Interviewer: What is the target?

Designer: It is a DUF2695 domain-containing protein from Campylobacter, possibly just one domain of it. The binder is an antibody Fv.

Interviewer: The target sequence is: MPELGDKFMQLFEILDAQLHEHGCDHSLKLTEQILVNLGVKDVLSVLAWLEEQGGYCDCEVMLNVEQKFEYLD

The starting antibody, numbered sequentially along each chain, is: VH: EVQLVESGGGLVQPGGSLRLSCAASGFTLSDNSIHWVRQAPGQGLEWVAYIYAGNGRTSYADSVKGRFTISADTSKNTAYLQMNSLRAEDTAVYYCARKINTLTVLGPTGGFAYWGQGTLVTVSS VL: DIQMTQSPSSLSASVGDRVTITCRASQSIRSSLAWYQQKPGKAPKLLIYSASTLQSGVPSRFSGSRSGTDFTLTISSLQPEDFATYYCQQYRSSSKQETFGQGTKVEIK

Here is the predicted structure of the unmutated complex.
């Protein structure tokens, strides 16, 4: 798991809200853009890890990956 | 400067129709959702509907589904709420509103940071 | 559907009082909650989003907090301009709908 501190939780909050308004285009476009805006240094490595967890698009990140962080809620 | 201006409110009989307009400036509807929120006299806020013009995504509150249709004309940067089969309980001030953040400024879309002045719809015999 | 239970429905307070208003969500919305202030004849004004993030231009006497599904708006020292009605609103994506609490009217004691 990449060491992102609070940035995973920030990613999930932003991604949830953006998908609520705009929907999913079945890519990781929003996820990638949000990670860049959060100042994540190795975005490609994080995207690869998200895919390994079942997050192949923005909506799958919320459906399949966010739940792995429930212990931080 | 982001601005929203509603128009089209007025007095209408039950069963009648009205179309509300929400003219937007300072941002583009192709990149943003527009929401309608209403408030009956002396009552709380009730979300009504939204549209994201970029892909045509819409949603409606159960109280208006099948009677109201939201649309947008991106060439005029204006959203519309077509209200049909109006009922007395639809009497309210209707606001259009936009969230804080957009696809171009990625952050939590959050709450409604931008509101119009509202337009009054009165449904009465 | 996610229901927002806001309390109290009204309260009376004096200038300088600490005021606390609560909302409870019927299921987890994480931090996807906003607070609004509304004065008669005006559109609502956003105070707080993401449960605790203060909107630009909002005085620091306003704060928000979350404990599980319980959310609190606090006004640390009530000012004359703070007499208004306050609403919470959830924006979690699970339903494509928005839900407001019923409101809390803050009146002069």
């Amino acid at each position: 798991m990449p060491e992102l501190g609070d940035k995973f939780m920030q990613l999930f909050e932003i991604l949830d809200a953006q998908l609520h308004e705009h929907g999913c285009d079945h890519s990781l476009k929003l996820t990638e853009q949000i990670l860049v805006n959060l100042g994540v240094k190795d975005v490609l490595s994080v995207l690869a890890w998200l895919e390994e967890q079942g997050g192949y698009c923005d909506c799958e990140v919320m459906l399949n990956v966010e739940q792995k962080f429930e212990y931080l809620d | 400067e982001v601005q929203l201006v509603e128009s089209g409110g007025g007095l209408v009989q039950p069963g009648g129709s009205l179309r509300l307009s929400c003219a937007a400036s300072g941002f583009t509807l192709s990149d943003n959702s527009i929401h309608w929120v209403r408030q009956a006299p002396g009552q709380g806020l009730e979300w009504v509907a939204y549209i994201y013009a970029g892909n045509g995504r819409t949603s409606y509150a159960d109280s208006v589904k099948g009677r109201f249709t939201i649309s947008a004309d991106t060439s005029k940067n204006t959203a519309y709420l077509q209200m049909n089969s109006l009922r007395a309980e639809d009497t309210a001030v209707y606001y259009c509103a936009r969230k804080i953040n957009t696809l171009t400024v990625l952050g939590p879309t959050g709450g409604f940071a931008y509101w119009g002045q509202g337009t009054l719809v009165t449904v009465s015999s | 559907d996610i229901q927002m239970t806001q309390s109290p429905s009204s309260l009376s307070a004096s200038v300088g009082d600490r005021v606390t208003i609560t909302c409870r969500a019927s299921q987890s919305i994480r931090s996807s909650l906003a607070w609004y202030q509304q004065k008669p004849g005006k559109a609502p004004k956003l105070l707080i989003y993401s449960a605790s993030t203060l909107q630009s231009g909002v005085p620091s006497r306003f704060s928000g907090s979350r404990s599980g599904t319980d959310f609190t708006l606090t006004i640390s020292s009530l000012q004359p301009e703070d007499f208004a009605t306050y609403y919470c609103q959830q924006y979690r994506s699970s339903s494509k709908q928005e839900t407001f609490g019923q409101g809390t009217k803050v009146e002069i004691k």

Where is the site?

Designer: It is mostly helical and rich in acids. The heavy chain surrounds target Gln18, Glu21 and His22, the light chain meets target Glu13, Asp16, Glu66 and Asp73, and both reach target His20. Every structure and outcome here is predicted by computation, and none is measured.

Interviewer: What happens with heavy-chain Lys99Arg plus light-chain Ser31Lys and Ser50Tyr?

Designer: The variant is inferior by the score. In the parent sequence, heavy-chain Lys99 forms a salt bridge with target Glu21, and light-chain Ser50 hydrogen-bonds to target Glu13. The larger replacements may crowd these acids, but the model cannot place the variant reliably.

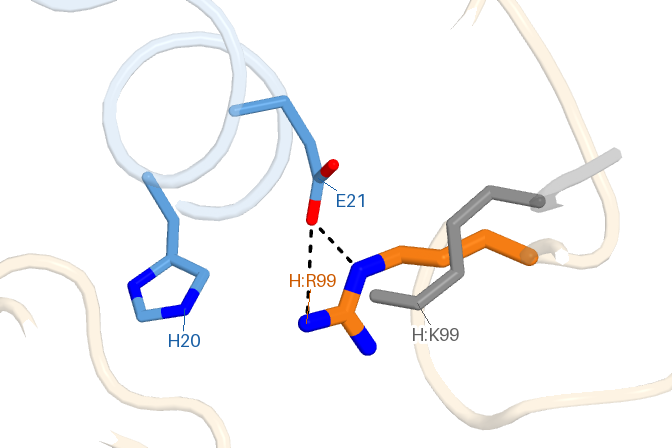
Heavy-chain Lys99Arg near target His20 and Glu21, with the old side chain gray, the new one orange and target residues blue. The close-ups each come from a single predicted structure, whose polar contacts are dashed; the text counts only contacts that most of the models share.

Interviewer: And heavy-chain Tyr52Arg and Thr102Ser with light-chain Ser28Asp and Tyr91Phe?

Designer: Binding is far less likely, by the model, and the pose is uncertain. The ring of heavy-chain Tyr52 rests against target His22, a fit that flexible arginine may not reproduce. Light-chain Asp28 could also repel nearby target Asp73.

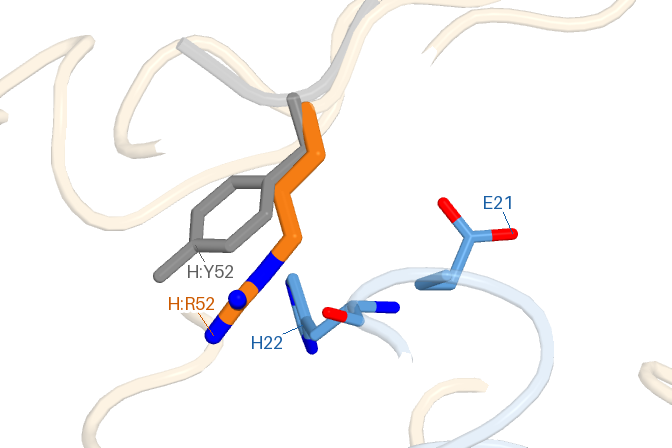
Heavy-chain Tyr52Arg, overlaid on the earlier pose, near target Glu21 and His22.

Interviewer: How about heavy-chain Leu106Met with light-chain Arg92Gln?

Designer: By the score, it is inferior. The methionine keeps the leucine's contacts and adds target Asn37, but the neutral glutamine gives up salt bridges to target Asp16 and Glu66. The antibody shifts, and heavy-chain Ser33 and His35 lose hydrogen bonds to target Glu21. The missing charge is a plausible cause.

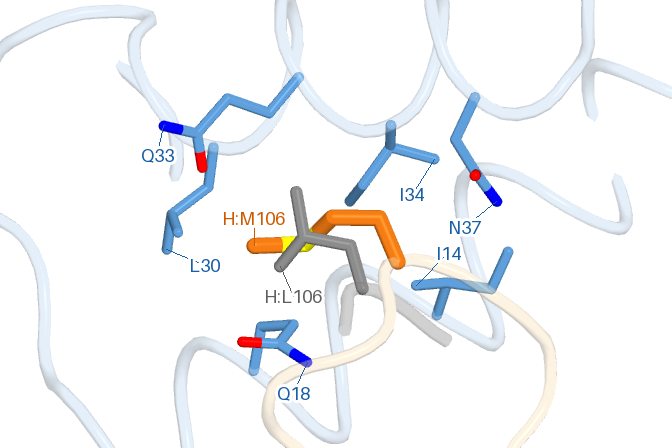
Heavy-chain Leu106Met among target Ile14, Gln18, Leu30, Gln33, Ile34 and Asn37.

Interviewer: What about heavy-chain Arg57Gln and Thr109Glu?

Designer: This pair is less likely to bind, by the model, which finds no dependable placement. Heavy-chain Arg57 normally hydrogen-bonds to the target His20 backbone and lies against target His22 and Gly23. Glutamine may fall short, while heavy-chain Glu109 puts an acid where threonine touches target Glu21.

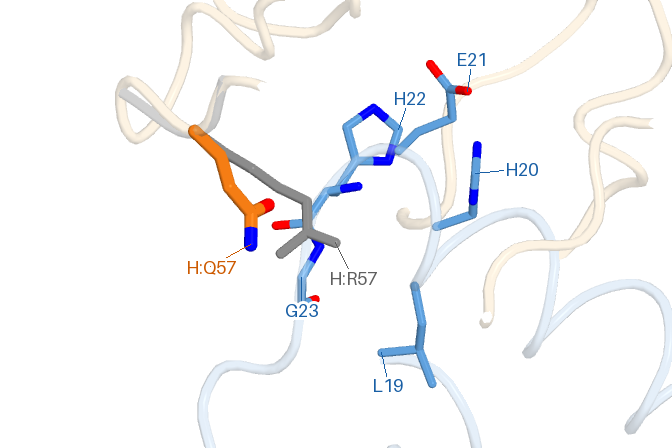
Heavy-chain Arg57Gln, overlaid on the earlier pose, beside target Leu19 through Gly23.

Interviewer: And heavy-chain Ser33Asn with Tyr52Ala?

Designer: That is far inferior by the score, with the binding mode unresolved. In CDR-H1, Ser33 hydrogen-bonds to both the side chain and backbone of target Glu21. Asparagine may not fit that geometry, and alanine removes the ring covering target His22.

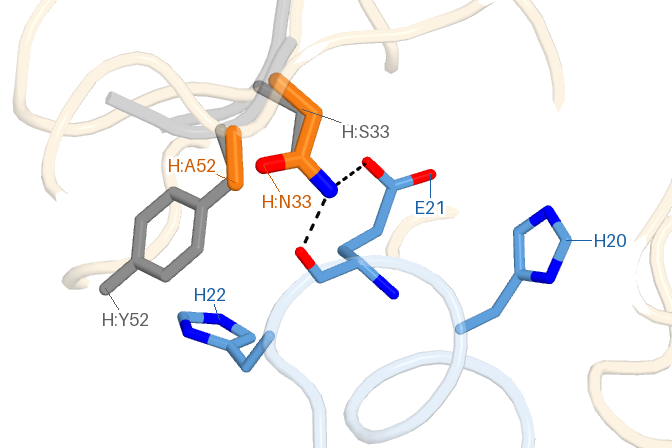
Heavy-chain Ser33Asn and Tyr52Ala near target His20, Glu21 and His22.

Interviewer: What comes of heavy-chain Lys99Tyr and Val105Thr with light-chain Ser31Tyr and Ser94Tyr?

Designer: The model makes binding much less likely and settles on no clear arrangement. A bulky ring replaces the lysine paired with target Glu21, while the other edited positions have little or no contact in the parent sequence. Crowding is one possible explanation.

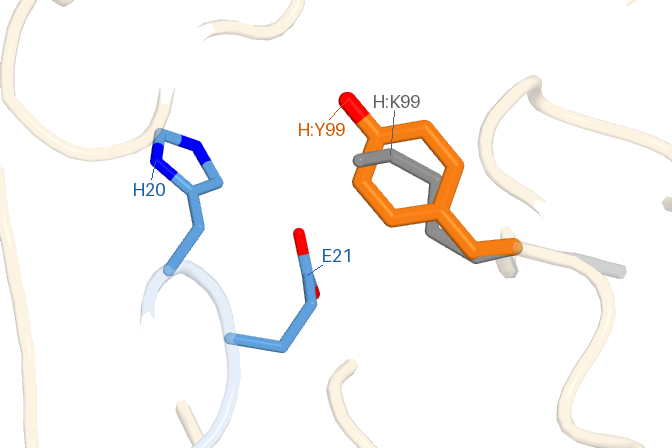
Heavy-chain Lys99Tyr, overlaid on the earlier pose, near target His20 and Glu21.

Interviewer: And heavy-chain Lys99Gly, Asn101Ser, Thr102Pro and Gly110Phe, all in CDR-H3?

Designer: This variant is superior by the score and becomes the parent sequence. Glycine gives up the salt bridge to target Glu21, so that pairing is dispensable here. Serine takes over the backbone hydrogen bond to target Gln18 from the threonine, proline meets target His22, and phenylalanine covers target Glu13, Ile14 and Ala17. The loop may sit better overall, but no single edit can be credited.

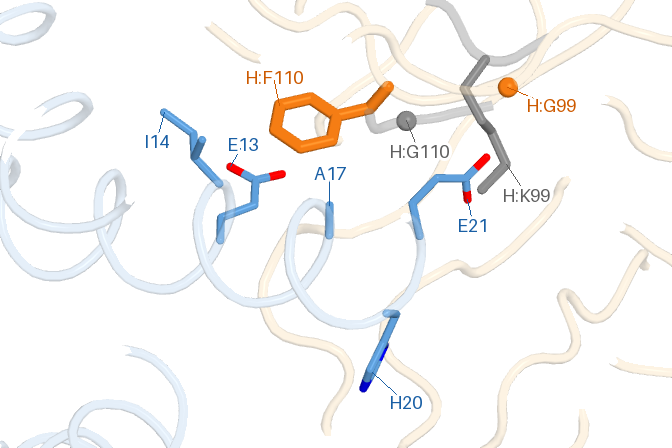
Heavy-chain Gly110Phe and Lys99Gly with target Glu13, Ile14, Ala17, His20 and Glu21.

Interviewer: What about heavy-chain Thr104Ser and Val105Thr with light-chain Glu98Tyr?

Designer: By the model, it is far less likely to bind, and its placement is unreliable. The old contacts don't explain this. The heavy-chain positions hardly reach the target, and removing light-chain Glu98 should relieve repulsion with target Glu21.

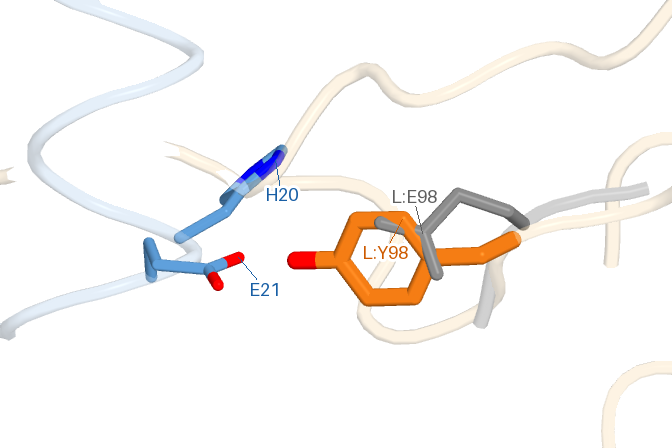
Light-chain Glu98Tyr, overlaid on the earlier pose, near target His20 and Glu21.

Interviewer: And heavy-chain Val105Thr with light-chain Lys96Pro and Glu98Tyr?

Designer: This combination is superior by the score and is carried forward. In CDR-L3, Tyr98 lies against target His20, replacing the acid near target Glu21. Heavy-chain Ile100 and light-chain Tyr91 gain backbone hydrogen bonds to target Glu21 and His20, respectively. The previous variant shares two of these edits, so the difference lies in adding light-chain Pro96, keeping heavy-chain Thr104, or both. Proline only grazes target His20, but may stiffen its loop.

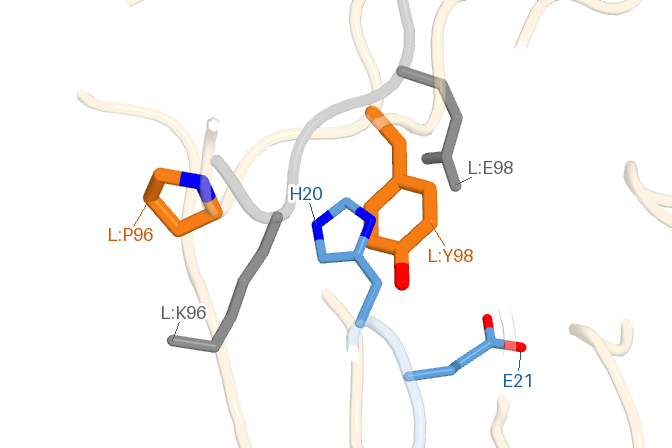
Light-chain Glu98Tyr and Lys96Pro beside target His20 and Glu21.

Interviewer: How do heavy-chain Phe110Gly and light-chain Ser31Arg fare?

Designer: Binding becomes more likely, by the model, making this the parent sequence. The phenylalanine's contacts vanish, but heavy-chain Thr109 now meets target Ile14. In CDR-L1, Arg31 rests against target Glu13, which serine only brushes; the charges suit each other, though no salt bridge appears. Light-chain Tyr98 also gains a hydrogen bond to the target Glu21 backbone.

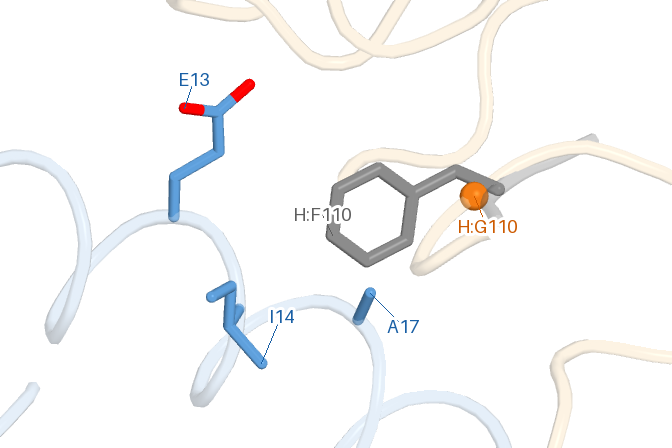
Heavy-chain Phe110Gly near target Glu13, Ile14 and Ala17.

Interviewer: And light-chain Ser50Lys, Tyr91Leu and Ser95Thr?

Designer: The score puts this variant far below the parent sequence, and no trustworthy pose emerges. Light-chain Ser50 hydrogen-bonds to target Glu13, while light-chain Tyr91 and Ser95 bond through backbone to target His20. Changing side-chain shape could disturb those bonds and the tyrosine's fit against target Ala17.

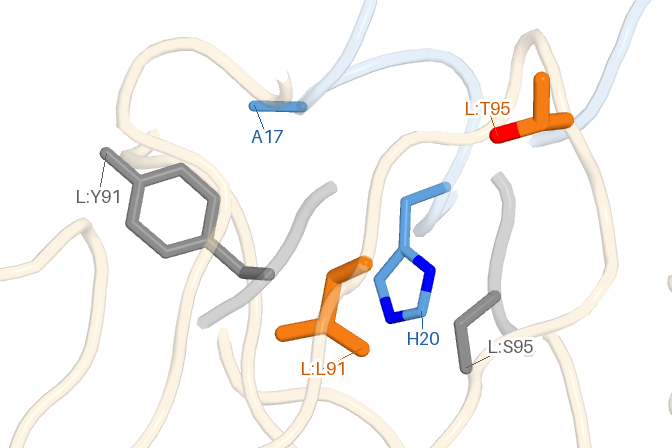
Light-chain Tyr91Leu and Ser95Thr near target Ala17 and His20.

Interviewer: What about heavy-chain Ser33Arg and Arg57Thr with light-chain Tyr91Trp?

Designer: It is much less likely to bind, by the model. The new arginine forms a salt bridge with target Glu21, but the antibody moves. Threonine loses the old arginine's hold on target His20, His22 and Gly23, and tryptophan loses the tyrosine's contacts. Heavy-chain His35 also releases target Glu21. The new charge pair apparently cannot offset this.

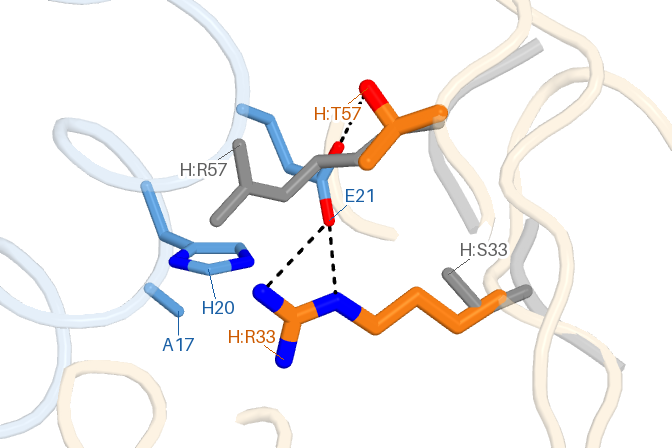
Heavy-chain Arg57Thr and Ser33Arg with target Ala17, His20 and Glu21, the old binder overlaid on the new pose.

Interviewer: And heavy-chain Ser101Thr and Thr109Trp with light-chain Arg31His and Tyr98His?

Designer: The result is inferior by the score. The heavy-chain replacements keep their contacts, and light-chain His31 adds a hydrogen bond to target Glu13. Light-chain His98 still touches target His20 but lacks the tyrosine's hydrogen bonds to it and to target Glu21, so shorter reach may be the cost.

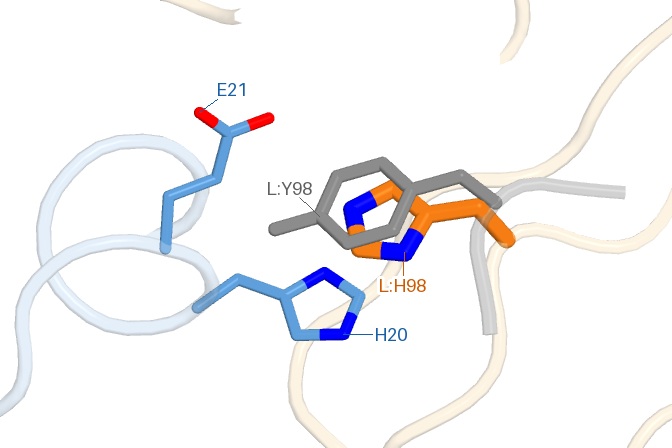
Light-chain Tyr98His beside target His20 and Glu21.

Interviewer: How about heavy-chain Tyr52Asp and Gly99Lys with light-chain Ser95Arg and Pro96Val?

Designer: By the model, binding is far less likely. Lysine restores the salt bridge to target Glu21, and aspartate trades ring packing for a hydrogen bond to target His22. But the pose moves, light-chain Arg95 loses the serine's backbone bond to target His20, and heavy-chain Tyr50 and Asn55 lose bonds to the target backbone. Those losses seem to outweigh the gains.

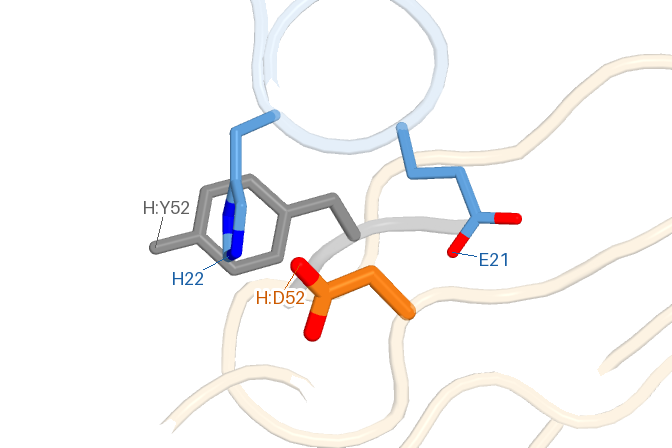
Heavy-chain Tyr52Asp beside target Glu21 and His22.

Interviewer: And heavy-chain Tyr52Trp, Ile100Trp and Leu103Val with light-chain Ser50Leu?

Designer: This one is inferior by the score. Heavy-chain Trp52 still covers target His22, and heavy-chain Trp100 adds hydrogen bonds. However, heavy-chain Leu103 in the parent sequence now nestles among target Gln18, Leu30, Gln33 and Ile34, and the shorter valine loses nearly all of that. Light-chain Leu50 also cannot keep serine's hydrogen bond to target Glu13. Either loss could matter.

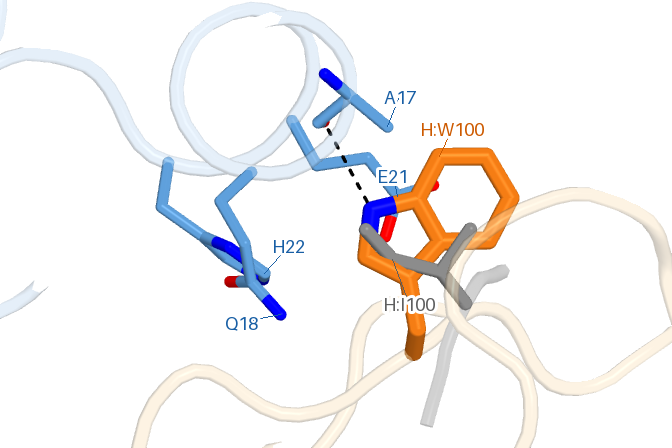
Heavy-chain Ile100Trp with target Ala17, Gln18, Glu21 and His22.

Interviewer: Which design is best overall?

Designer: It carries heavy-chain Lys99Gly, Asn101Ser, Thr102Pro and Val105Thr with light-chain Ser31Arg, Lys96Pro and Glu98Tyr. It is far superior to the start by the score, and its interface is confidently predicted.

Its sequence is: VH: EVQLVESGGGLVQPGGSLRLSCAASGFTLSDNSIHWVRQAPGQGLEWVAYIYAGNGRTSYADSVKGRFTISADTSKNTAYLQMNSLRAEDTAVYYCARGISPLTTLGPTGGFAYWGQGTLVTVSS VL: DIQMTQSPSSLSASVGDRVTITCRASQSIRRSLAWYQQKPGKAPKLLIYSASTLQSGVPSRFSGSRSGTDFTLTISSLQPEDFATYYCQQYRSSSPQYTFGQGTKVEIK

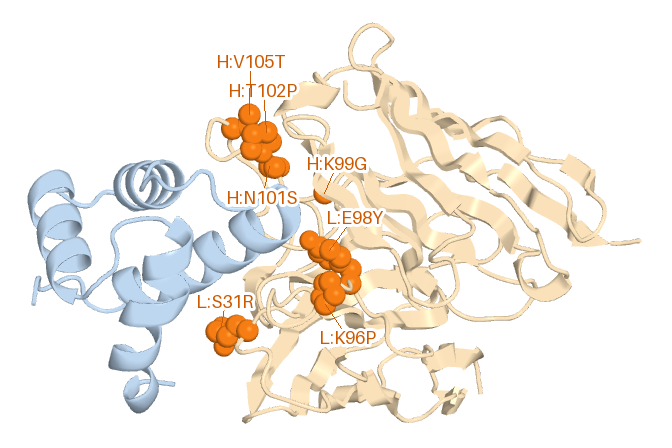
The final complex, with the target pale blue, the binder pale orange and side chains that differ from the start as orange spheres.

Interviewer: What does this target want from a binder?

Designer: The predictions favor close hydrogen bonding around target His20, Glu21 and His22. That means a small hydroxyl at heavy-chain 33, heavy-chain His35, Tyr50, Asn55 and Arg57, an aromatic ring at heavy-chain 52, and light-chain Tyr91, Ser95 and Tyr98, perhaps supported by light-chain Pro96. They favor hydrophobic heavy-chain Ile100 and Leu103 against the target helices, with glycine at heavy-chain 99. The acidic flank suits light-chain arginines at 30, 31, 66 and 92, and serines at 50 and 93.

The predictions disfavor variants that put bulk at heavy-chain 33 or 99 or light-chain 50, remove the ring over target His22, or gain a salt bridge while displacing the surrounding hydrogen bonds. Since the edits come in groups, each single-position preference remains an inference.